A helical minibinder against the loops of aspartate 1-decarboxylase

The binder covered a loop-rich surface of bacterial aspartate 1-decarboxylase. On the target, this surface comprised the stretch from Arg15 to Tyr23, an acidic loop from Glu64 to Glu69, a patch formed by Gln81, Pro82 and Gly83, and a turn around Asn114.

Target sequence: MGKIRLMHAKLHRVRVTEANVGYIGSITIDPQLLDRVGILPLEEVDIVNLNNGKRFSTYVFPGEAGTGEVCPNGGAALLCQPGDLLIIYAYEERDRSEVLQQGHHARVIVADENNQIKQFFHQTLIPTEEGKGVSFHSDEIILNGQPKNNPILSEN

Starting binder, 91 residues in three helices: REFNLSLSLEEAAELDETVEAMARARRLIAAAGDADGEERERLLAEYRAARQELFRQVDEIAEARGFTEEQKRELWADIQERLKEYRRQQQ

The predicted pose of the binder on its target:
Amino acid sequence: MGKIRLMHAKLHRVRVTEANVGYIGSITIDPQLLDRVGILPLEEVDIVNLNNGKRFSTYVFPGEAGTGEVCPNGGAALLCQPGDLLIIYAYEERDRSEVLQQGHHARVIVADENNQIKQFFHQTLIPTEEGKGVSFHSDEIILNGQPKNNPILSEN
Amino acid sequence: REFNLSLSLEEAAELDETVEAMARARRLIAAAGDADGEERERLLAEYRAARQELFRQVDEIAEARGFTEEQKRELWADIQERLKEYRRQQQ
Repeated sequence: MGKIRLMHAKLHRVRVTEANVGYIGSITIDPQLLDRVGILPLEEVDIVNLNNGKRFSTYVFPGEAGTGEVCPNGGAALLCQPGDLLIIYAYEERDRSEVLQQGHHARVIVADENNQIKQFFHQTLIPTEEGKGVSFHSDEIILNGQPKNNPILSEN
Repeated sequence: REFNLSLSLEEAAELDETVEAMARARRLIAAAGDADGEERERLLAEYRAARQELFRQVDEIAEARGFTEEQKRELWADIQERLKEYRRQQQ
């Protein structure tokens, strides 16, 4: 069987609030966002900057709750500027056999312009038969008769 | 750190306004850290509004000057550096 990496959390279109070159390499994130998707302090996250196409990984530090703070620090700050939009994901390692038997659950936030939660939903792997396969389900919020897909197409 | 473009008097005044706006946002978040309940929620709302205003001011400067994305990044870095000097003057 083997191990696979599965996304367990995503912060979609969070906006950089500050970039602090002189601080320890990390990304500081409002714990309201972290707690909602299940990202722990010190957890490694992968980040895509939508404004310049750059990608990097760093560790998470919790900021001040309710601020909407998203602050790349140290070397990460050189890859961002305030106002940039990021996608931030966390992965976890799972046994493939365990996933086929028990499924998998990911939590997704789409942020508004103040990094408050605009949408929250799940993306799920559901076992179809014991140990034989999974089906994918995403709780799509906006319905328009299209095939089920990721509902992250909002421009906000 | 030095901003690479010469500034007119009006441009320097706009930059000073943005440093003050950033300083205000920093004071609001600090005050929220010392508060709880409804007072904390009010201060956080004010902080978020102040942050949006700061972004608007910086965007306005960058657009009025025709800044590239790199020049806008340098503008943000300059504002942050000037904030450090501004805060030292308040000892």

All structures and effects on binding described here were computed, and none was measured. Each variant carried one or more swaps in the binder and was compared with the parent, the best design up to that point.

The first variant combined A32V in helix 1 with Q52N in helix 2. The binder's Ala32 had made no lasting contact, while its Gln52 hydrogen-bonded to the target's Asn114. The variant was a better predicted binder and became the parent. Asn52 kept the bond with a shorter side chain, and Val32 reached the target's Glu64, so either a tighter fit or added packing may have helped.

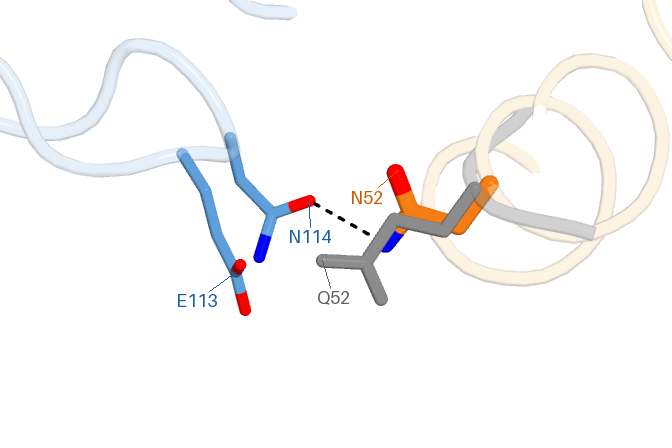
Q52N beside the target's Glu113 and Asn114, with the old side chain gray, the new one orange and target residues blue. Throughout, dashed lines are the polar contacts of just the one model drawn; the discussion ignores those that don't recur across predictions.

R40N in helix 2 was joined by E69V, R73Y and W76S in helix 3. Arg40 had formed a salt bridge with the target's Glu64 and a hydrogen bond to its Ala65 backbone. The binder's Glu69, Arg73 and Trp76 had met the target's Gln81, with Trp76 also covering Pro82. The predicted effect was negative. Tyr73 rested against Gln81, but Asn40 lost its partners and Val69 and Ser76 only grazed the target, which suggested that the smaller side chains left too much uncovered.

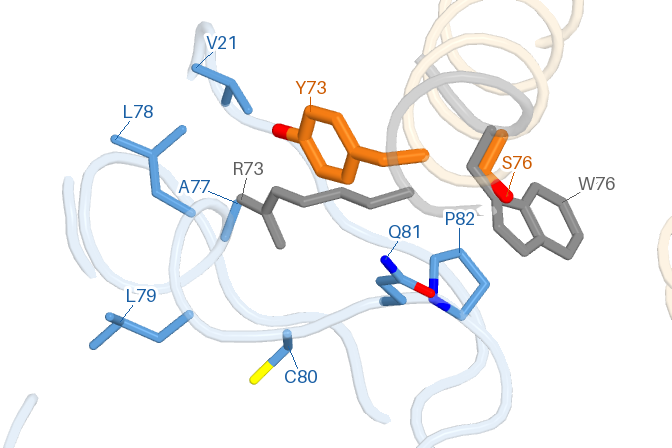
R73Y and W76S near the target's Gln81 and Pro82.

F55I replaced a ring in helix 2 that lay against the target's Arg15, Thr17, Pro82 and Gly83. By the model, this variant was much less likely to bind. Ile55 reached only Pro82 and Gly83, the binder shifted, and its Arg51 lost a bond to the target's Asn114 backbone. A branched side chain apparently could not span the patch as the flat ring had.

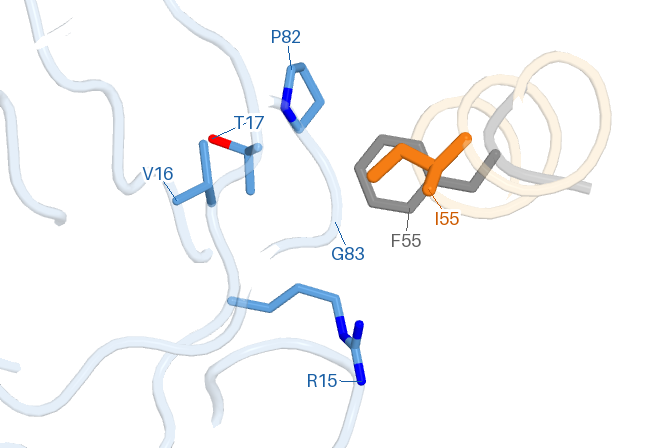
F55I among the target's Arg15, Thr17, Pro82 and Gly83.

Another variant carried R40F, Y47I, E69Q and R73Q. Arg40 and Tyr47 had held the target's acidic loop, the latter by packing on Thr67, while the two helix 3 residues hydrogen-bonded to its Gln81. These swaps were expected to reduce affinity greatly. No reliable complex emerged, so the loss of the Arg40 salt bridge was only one possible cause.

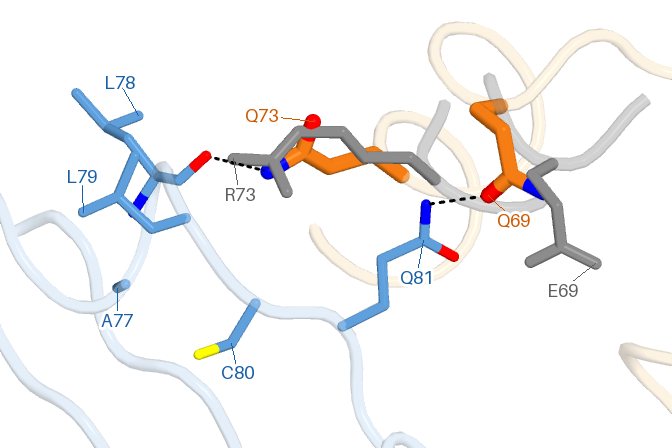
R73Q and E69Q beside target residues Ala77 to Gln81.

V32L, L44E, E70D and W76F were made together. Val32 had touched the target's Glu64, Leu44 its Gly66 and Thr67, and Trp76 its Gln81 and Pro82; the binder's Glu70 had no steady partner. The result was a far poorer predicted binder, which the model could not place with confidence. A carboxylate replacing leucine against an acidic loop was a plausible liability, though it was not tested alone.

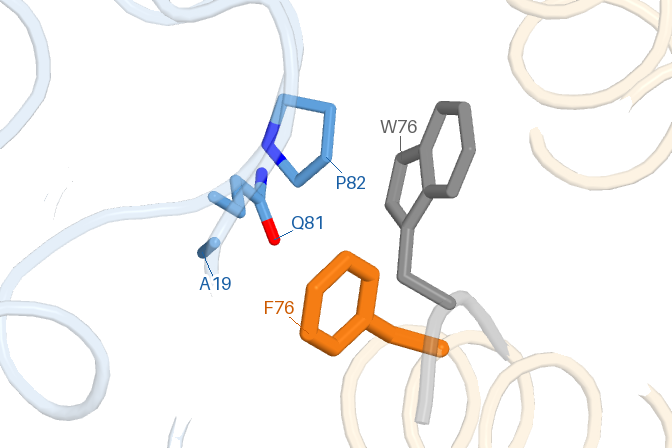
W76F, overlaid on the parent's pose, near the target's Ala19, Gln81 and Pro82.

R51Q and Q80N shortened two polar side chains. Arg51, in helix 2, had packed on the target's Thr17 and bonded to the backbones of Thr67 and Asn114, and Gln80, in helix 3, had bonded to the Ala19 backbone. The pair was expected to reduce affinity. Gln51 bonded only to the Thr17 backbone and Asn80 fell out of contact. Arginine's reach and multiple hydrogen-bond donors had probably let it tie three target loops together.

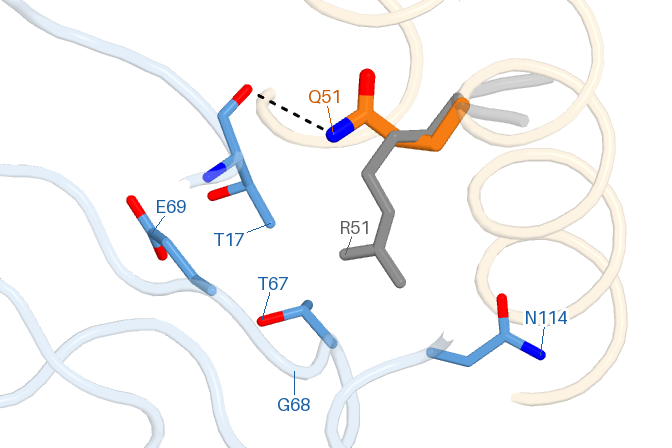
R51Q among the target's Thr17, Thr67 and Asn114.

R48D was paired with K72W. Arg48, in helix 2, had bonded to the target's Gly66 backbone and leaned on Asn114, whereas Lys72, in helix 3, had only brushed Gln81. The predicted effect was strongly negative, and no dependable binding arrangement was found. Aspartate could not donate arginine's hydrogen bond, but the bulky tryptophan might also have interfered.

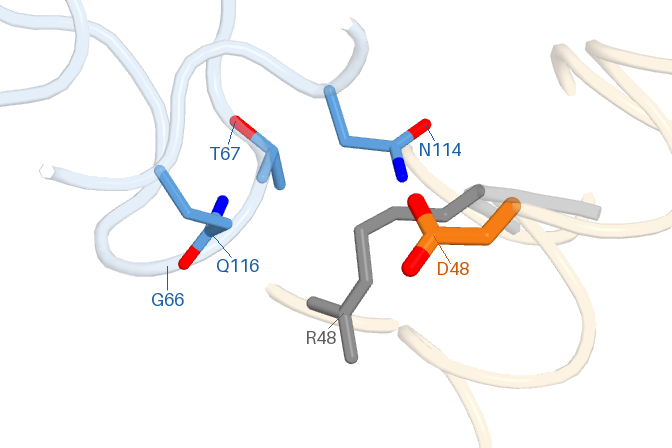
R48D, overlaid on the parent's pose, near the target's Gly66, Thr67 and Asn114.

R73P put proline into helix 3, at a residue that had met the target's Gln81 through a backbone hydrogen bond. The variant was a poorer predicted binder. It docked differently, with Pro73 against the target's Ala65, perhaps because proline, lacking a backbone NH, disturbed the helix.

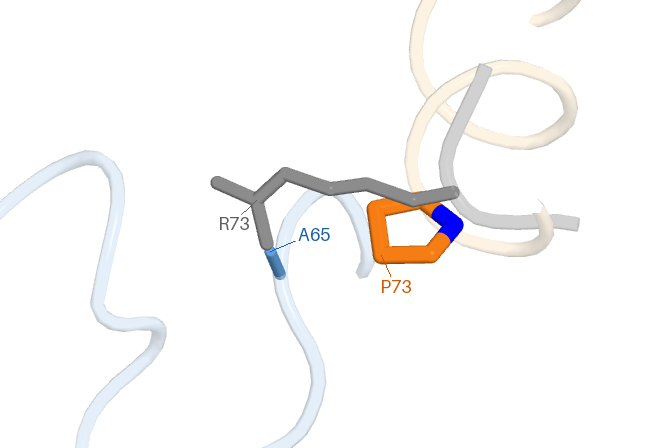
R73P beside the target's Ala65, with the parent overlaid on the new pose.

R40H and R48E changed two arginines that had gripped the target's acidic loop, one at Glu64 and Ala65, the other at Gly66. The model judged this variant far less likely to bind and gave it no convincing placement. Removing two positive charges and adding a negative one probably made helix 2 a poor match for that loop.

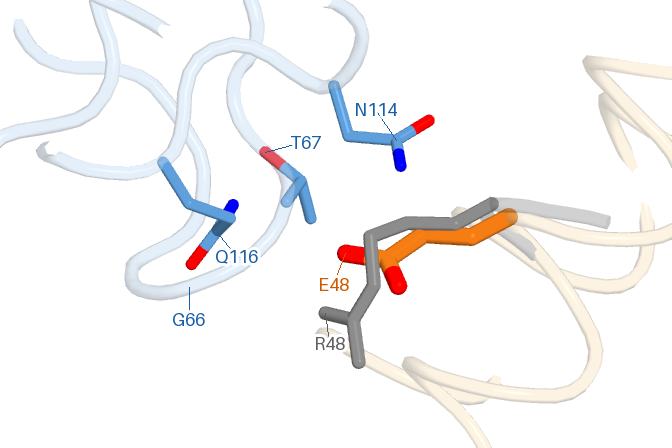
R48E, overlaid on the parent's pose, near the target's Gly66, Thr67 and Asn114.

R73Q was then tested alone, at the position with the backbone bond to the target's Gln81. A large reduction in affinity was predicted. That bond survived, although the binder's Val32 and Gln80 lost touch with the target's Glu64 and Ala19. These modest changes did not readily explain so large an effect.

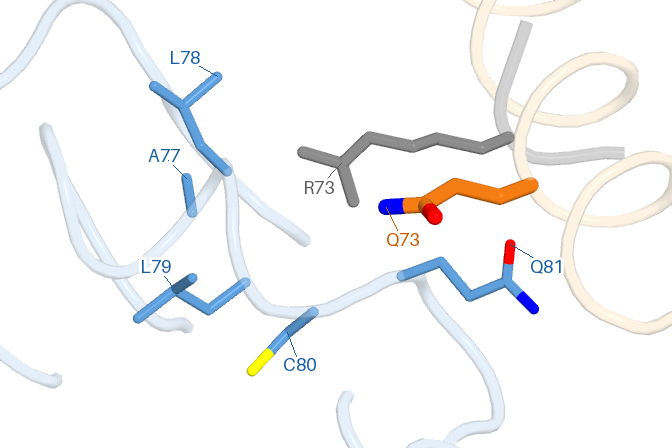
R73Q beside target residues Ala77 to Gln81.

The next variant combined E14A and M22K in helix 1, A35S in a loop, and E69D. Only the binder's Glu69 had been in steady contact, bonding to the target's Gln81 while lying near the like charge of its Asp84. The predicted effect was positive, and all four swaps passed into the parent. Lys22 formed a salt bridge with the target's Glu18, Asp69 barely reached Gln81, and the other two stayed clear of the interface. The new ion pair or eased repulsion may have outweighed the loss of hydrogen bonds, including the one from the binder's Gln80 to Ala19.

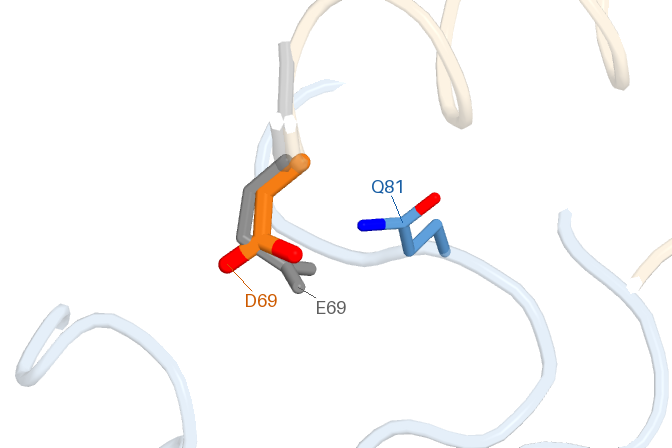
E69D beside the target's Gln81.

R51K and F55R altered neighboring turns of helix 2. Arg51 had contacted the target's Thr17 and Thr67, and Phe55 its Arg15, Thr17 and Pro82. This was a much poorer predicted binder, with no trustworthy docked structure. Lysine kept the charge but offered fewer hydrogen-bonding options, and Arg55 would have faced the target's own Arg15; either could have mattered.

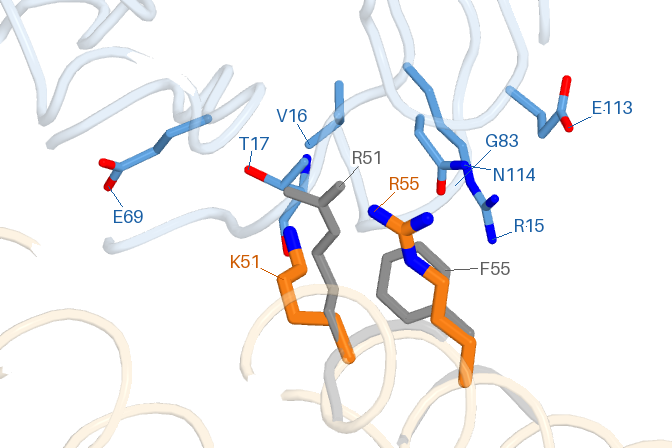
R51K and F55R, overlaid on the parent's pose, near the target's Arg15, Thr17 and Asn114.

R48H changed a residue whose one steady contact in this parent was a bond to the target's Gly66 backbone. The swap was expected to enhance affinity and was kept. His48 preserved the bond and also packed against Thr67 and Asn114. The position therefore seemed to need no full positive charge, and to suit a compact ring that could donate a hydrogen bond, as the acids tried earlier could not.

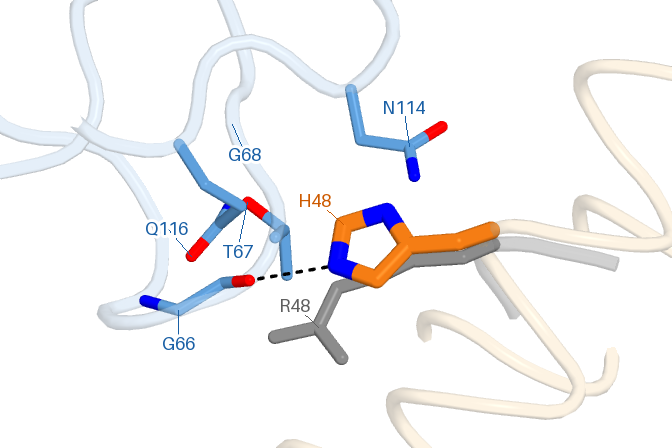
R48H among the target's Gly66, Thr67 and Asn114.

Q80E and R87E placed two acids in helix 3, where Gln80 had lightly touched the target's Glu18 and Arg87 had no regular partner. The variant was much less likely to bind, by the model, and its position on the target was uncertain. Repulsion from Glu18 offered a likely explanation.

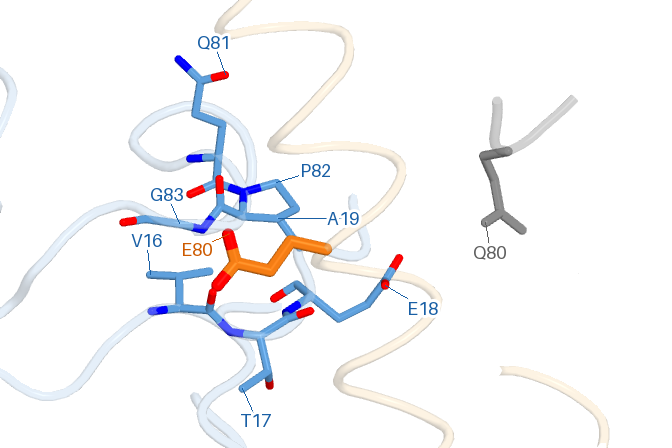
Q80E, overlaid on the parent's pose, near the target's Glu18 and Ala19.

L9P and I29V both lay in helix 1, where Leu9 had been out of contact and Ile29 had packed on the target's Thr67. Together they gave a better predicted binder, which became the parent. Pro9 remained off the interface, while Val29 met the target's Glu64. The binder's Arg26 gained packing on the target's Glu64 and Glu69 and a salt bridge to the latter, although Phe55 left Thr17. Helix 1 may have settled more favorably against the acidic loop.

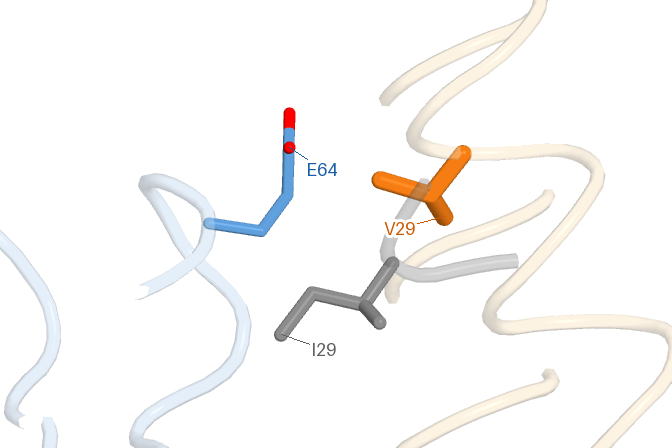
I29V beside the target's Glu64, with the parent overlaid on the new pose.

R26M and Y47R followed. Arg26 had engaged the target's Glu64 and Glu69, and Tyr47 had rested on its Thr67. The predicted effect was sharply negative. Arg47 kept the Thr67 contact and paired with Glu64, but Met26 touched nothing consistently, Val29 left Glu64, and the binder's Arg87 lost a salt bridge it had formed with Glu18. A new charge on helix 2 seemingly could not replace the hold of helix 1.

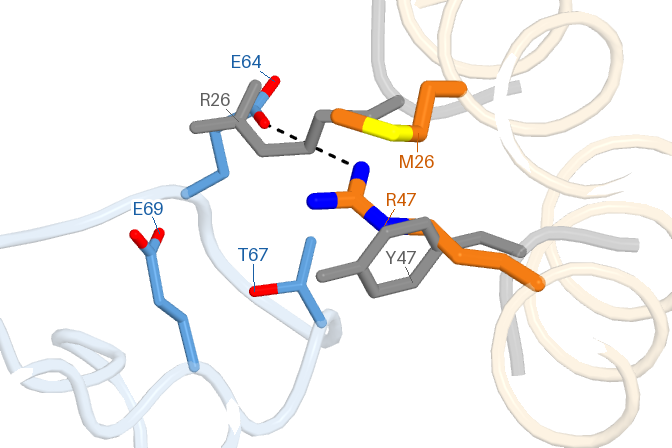
R26M and Y47R near the target's Glu64, Thr67 and Glu69.

N52D and F55Y made small chemical changes to Asn52, which bonded to the target's Asn114, and Phe55, which covered its Arg15, Pro82 and Gly83. They were expected to reduce affinity markedly. Asp52 scarcely touched Asn114, and the binder's His48 also lost that contact. Tyr55 gained a bond to the target's Val16 backbone but left Gly83. An acid near the target's Glu113, or a hydroxyl crowding the ring's site, could have been responsible.

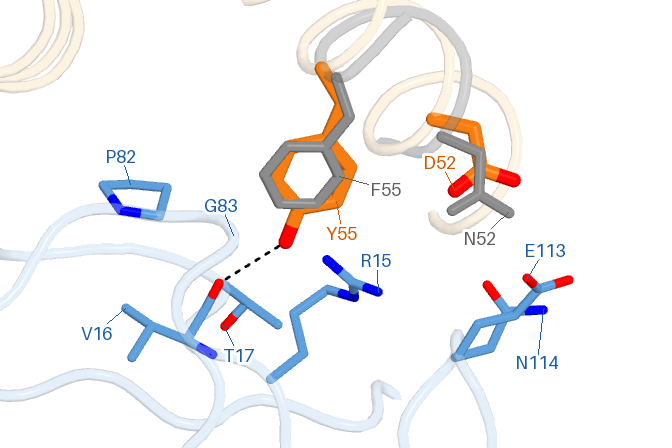
F55Y and N52D near the target's Arg15, Val16, Pro82, Glu113 and Asn114.

V29A was combined with D69N. Val29 had packed on the target's Glu64, and Asp69 had just reached its Gln81. The model rated this variant less likely to bind. Asn69 only skimmed the target's Asn51 and Gln81, Ala29 lost contact, and Arg26 let go of the acidic loop. Alanine was perhaps too small to support helix 1 there.

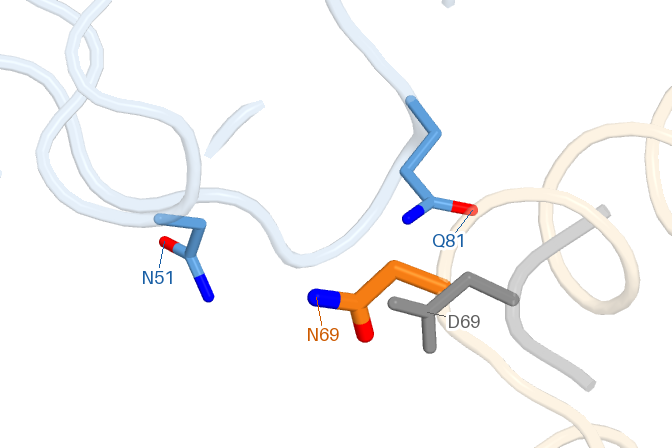
D69N near the target's Asn51 and Gln81.

The best design overall was thus the variant that added L9P and I29V to A32V, Q52N, E14A, M22K, A35S, E69D and R48H. It was a far better predicted binder than the starting design, with a confidently modelled interface.

Final binder: REFNLSLSPEEAAALDETVEAKARARRLVAAVGDSDGEERERLLAEYHAARNELFRQVDEIAEARGFTDEQKRELWADIQERLKEYRRQQQ

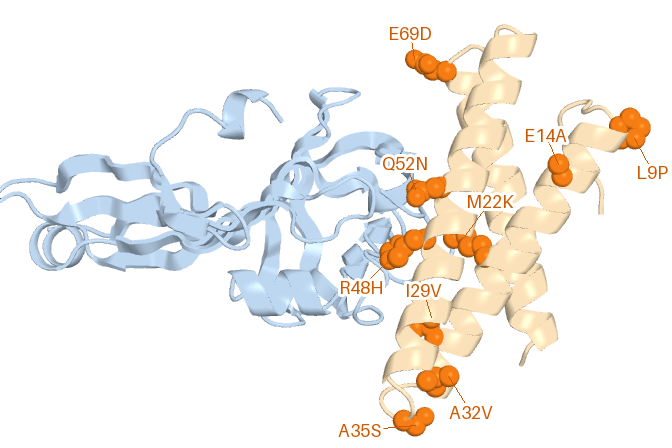
The final complex, with the target pale blue, the binder pale orange and side chains that differ from the start as orange spheres.

The predictions favored a binder that met this target's acids with basic side chains: Lys22 and Arg87 at the target's Glu18, Arg26 at its Glu69, and Arg40 at its Glu64. Helix 2 carried much of the interface. There the binder's Leu44 and Tyr47 covered the target's Thr67, while His48, Arg51 and Asn52 supplied hydrogen bonds to Gly66, Thr67 and Asn114. The target's Pro82 was best covered by aromatic rings, Phe55 and Trp76, and its Glu64 by a modest hydrophobic side chain such as Val29.

Single swaps supported histidine at binder position 48 and argued against isoleucine at 55 or replacing Arg73 with glutamine or proline. The other preferences rested on combined swaps and were less certain. Taken together, those predictions disfavored shortening Arg51, removing the arginines facing the acidic loop, and placing acids at binder positions 44, 48, 52, 80 or 87.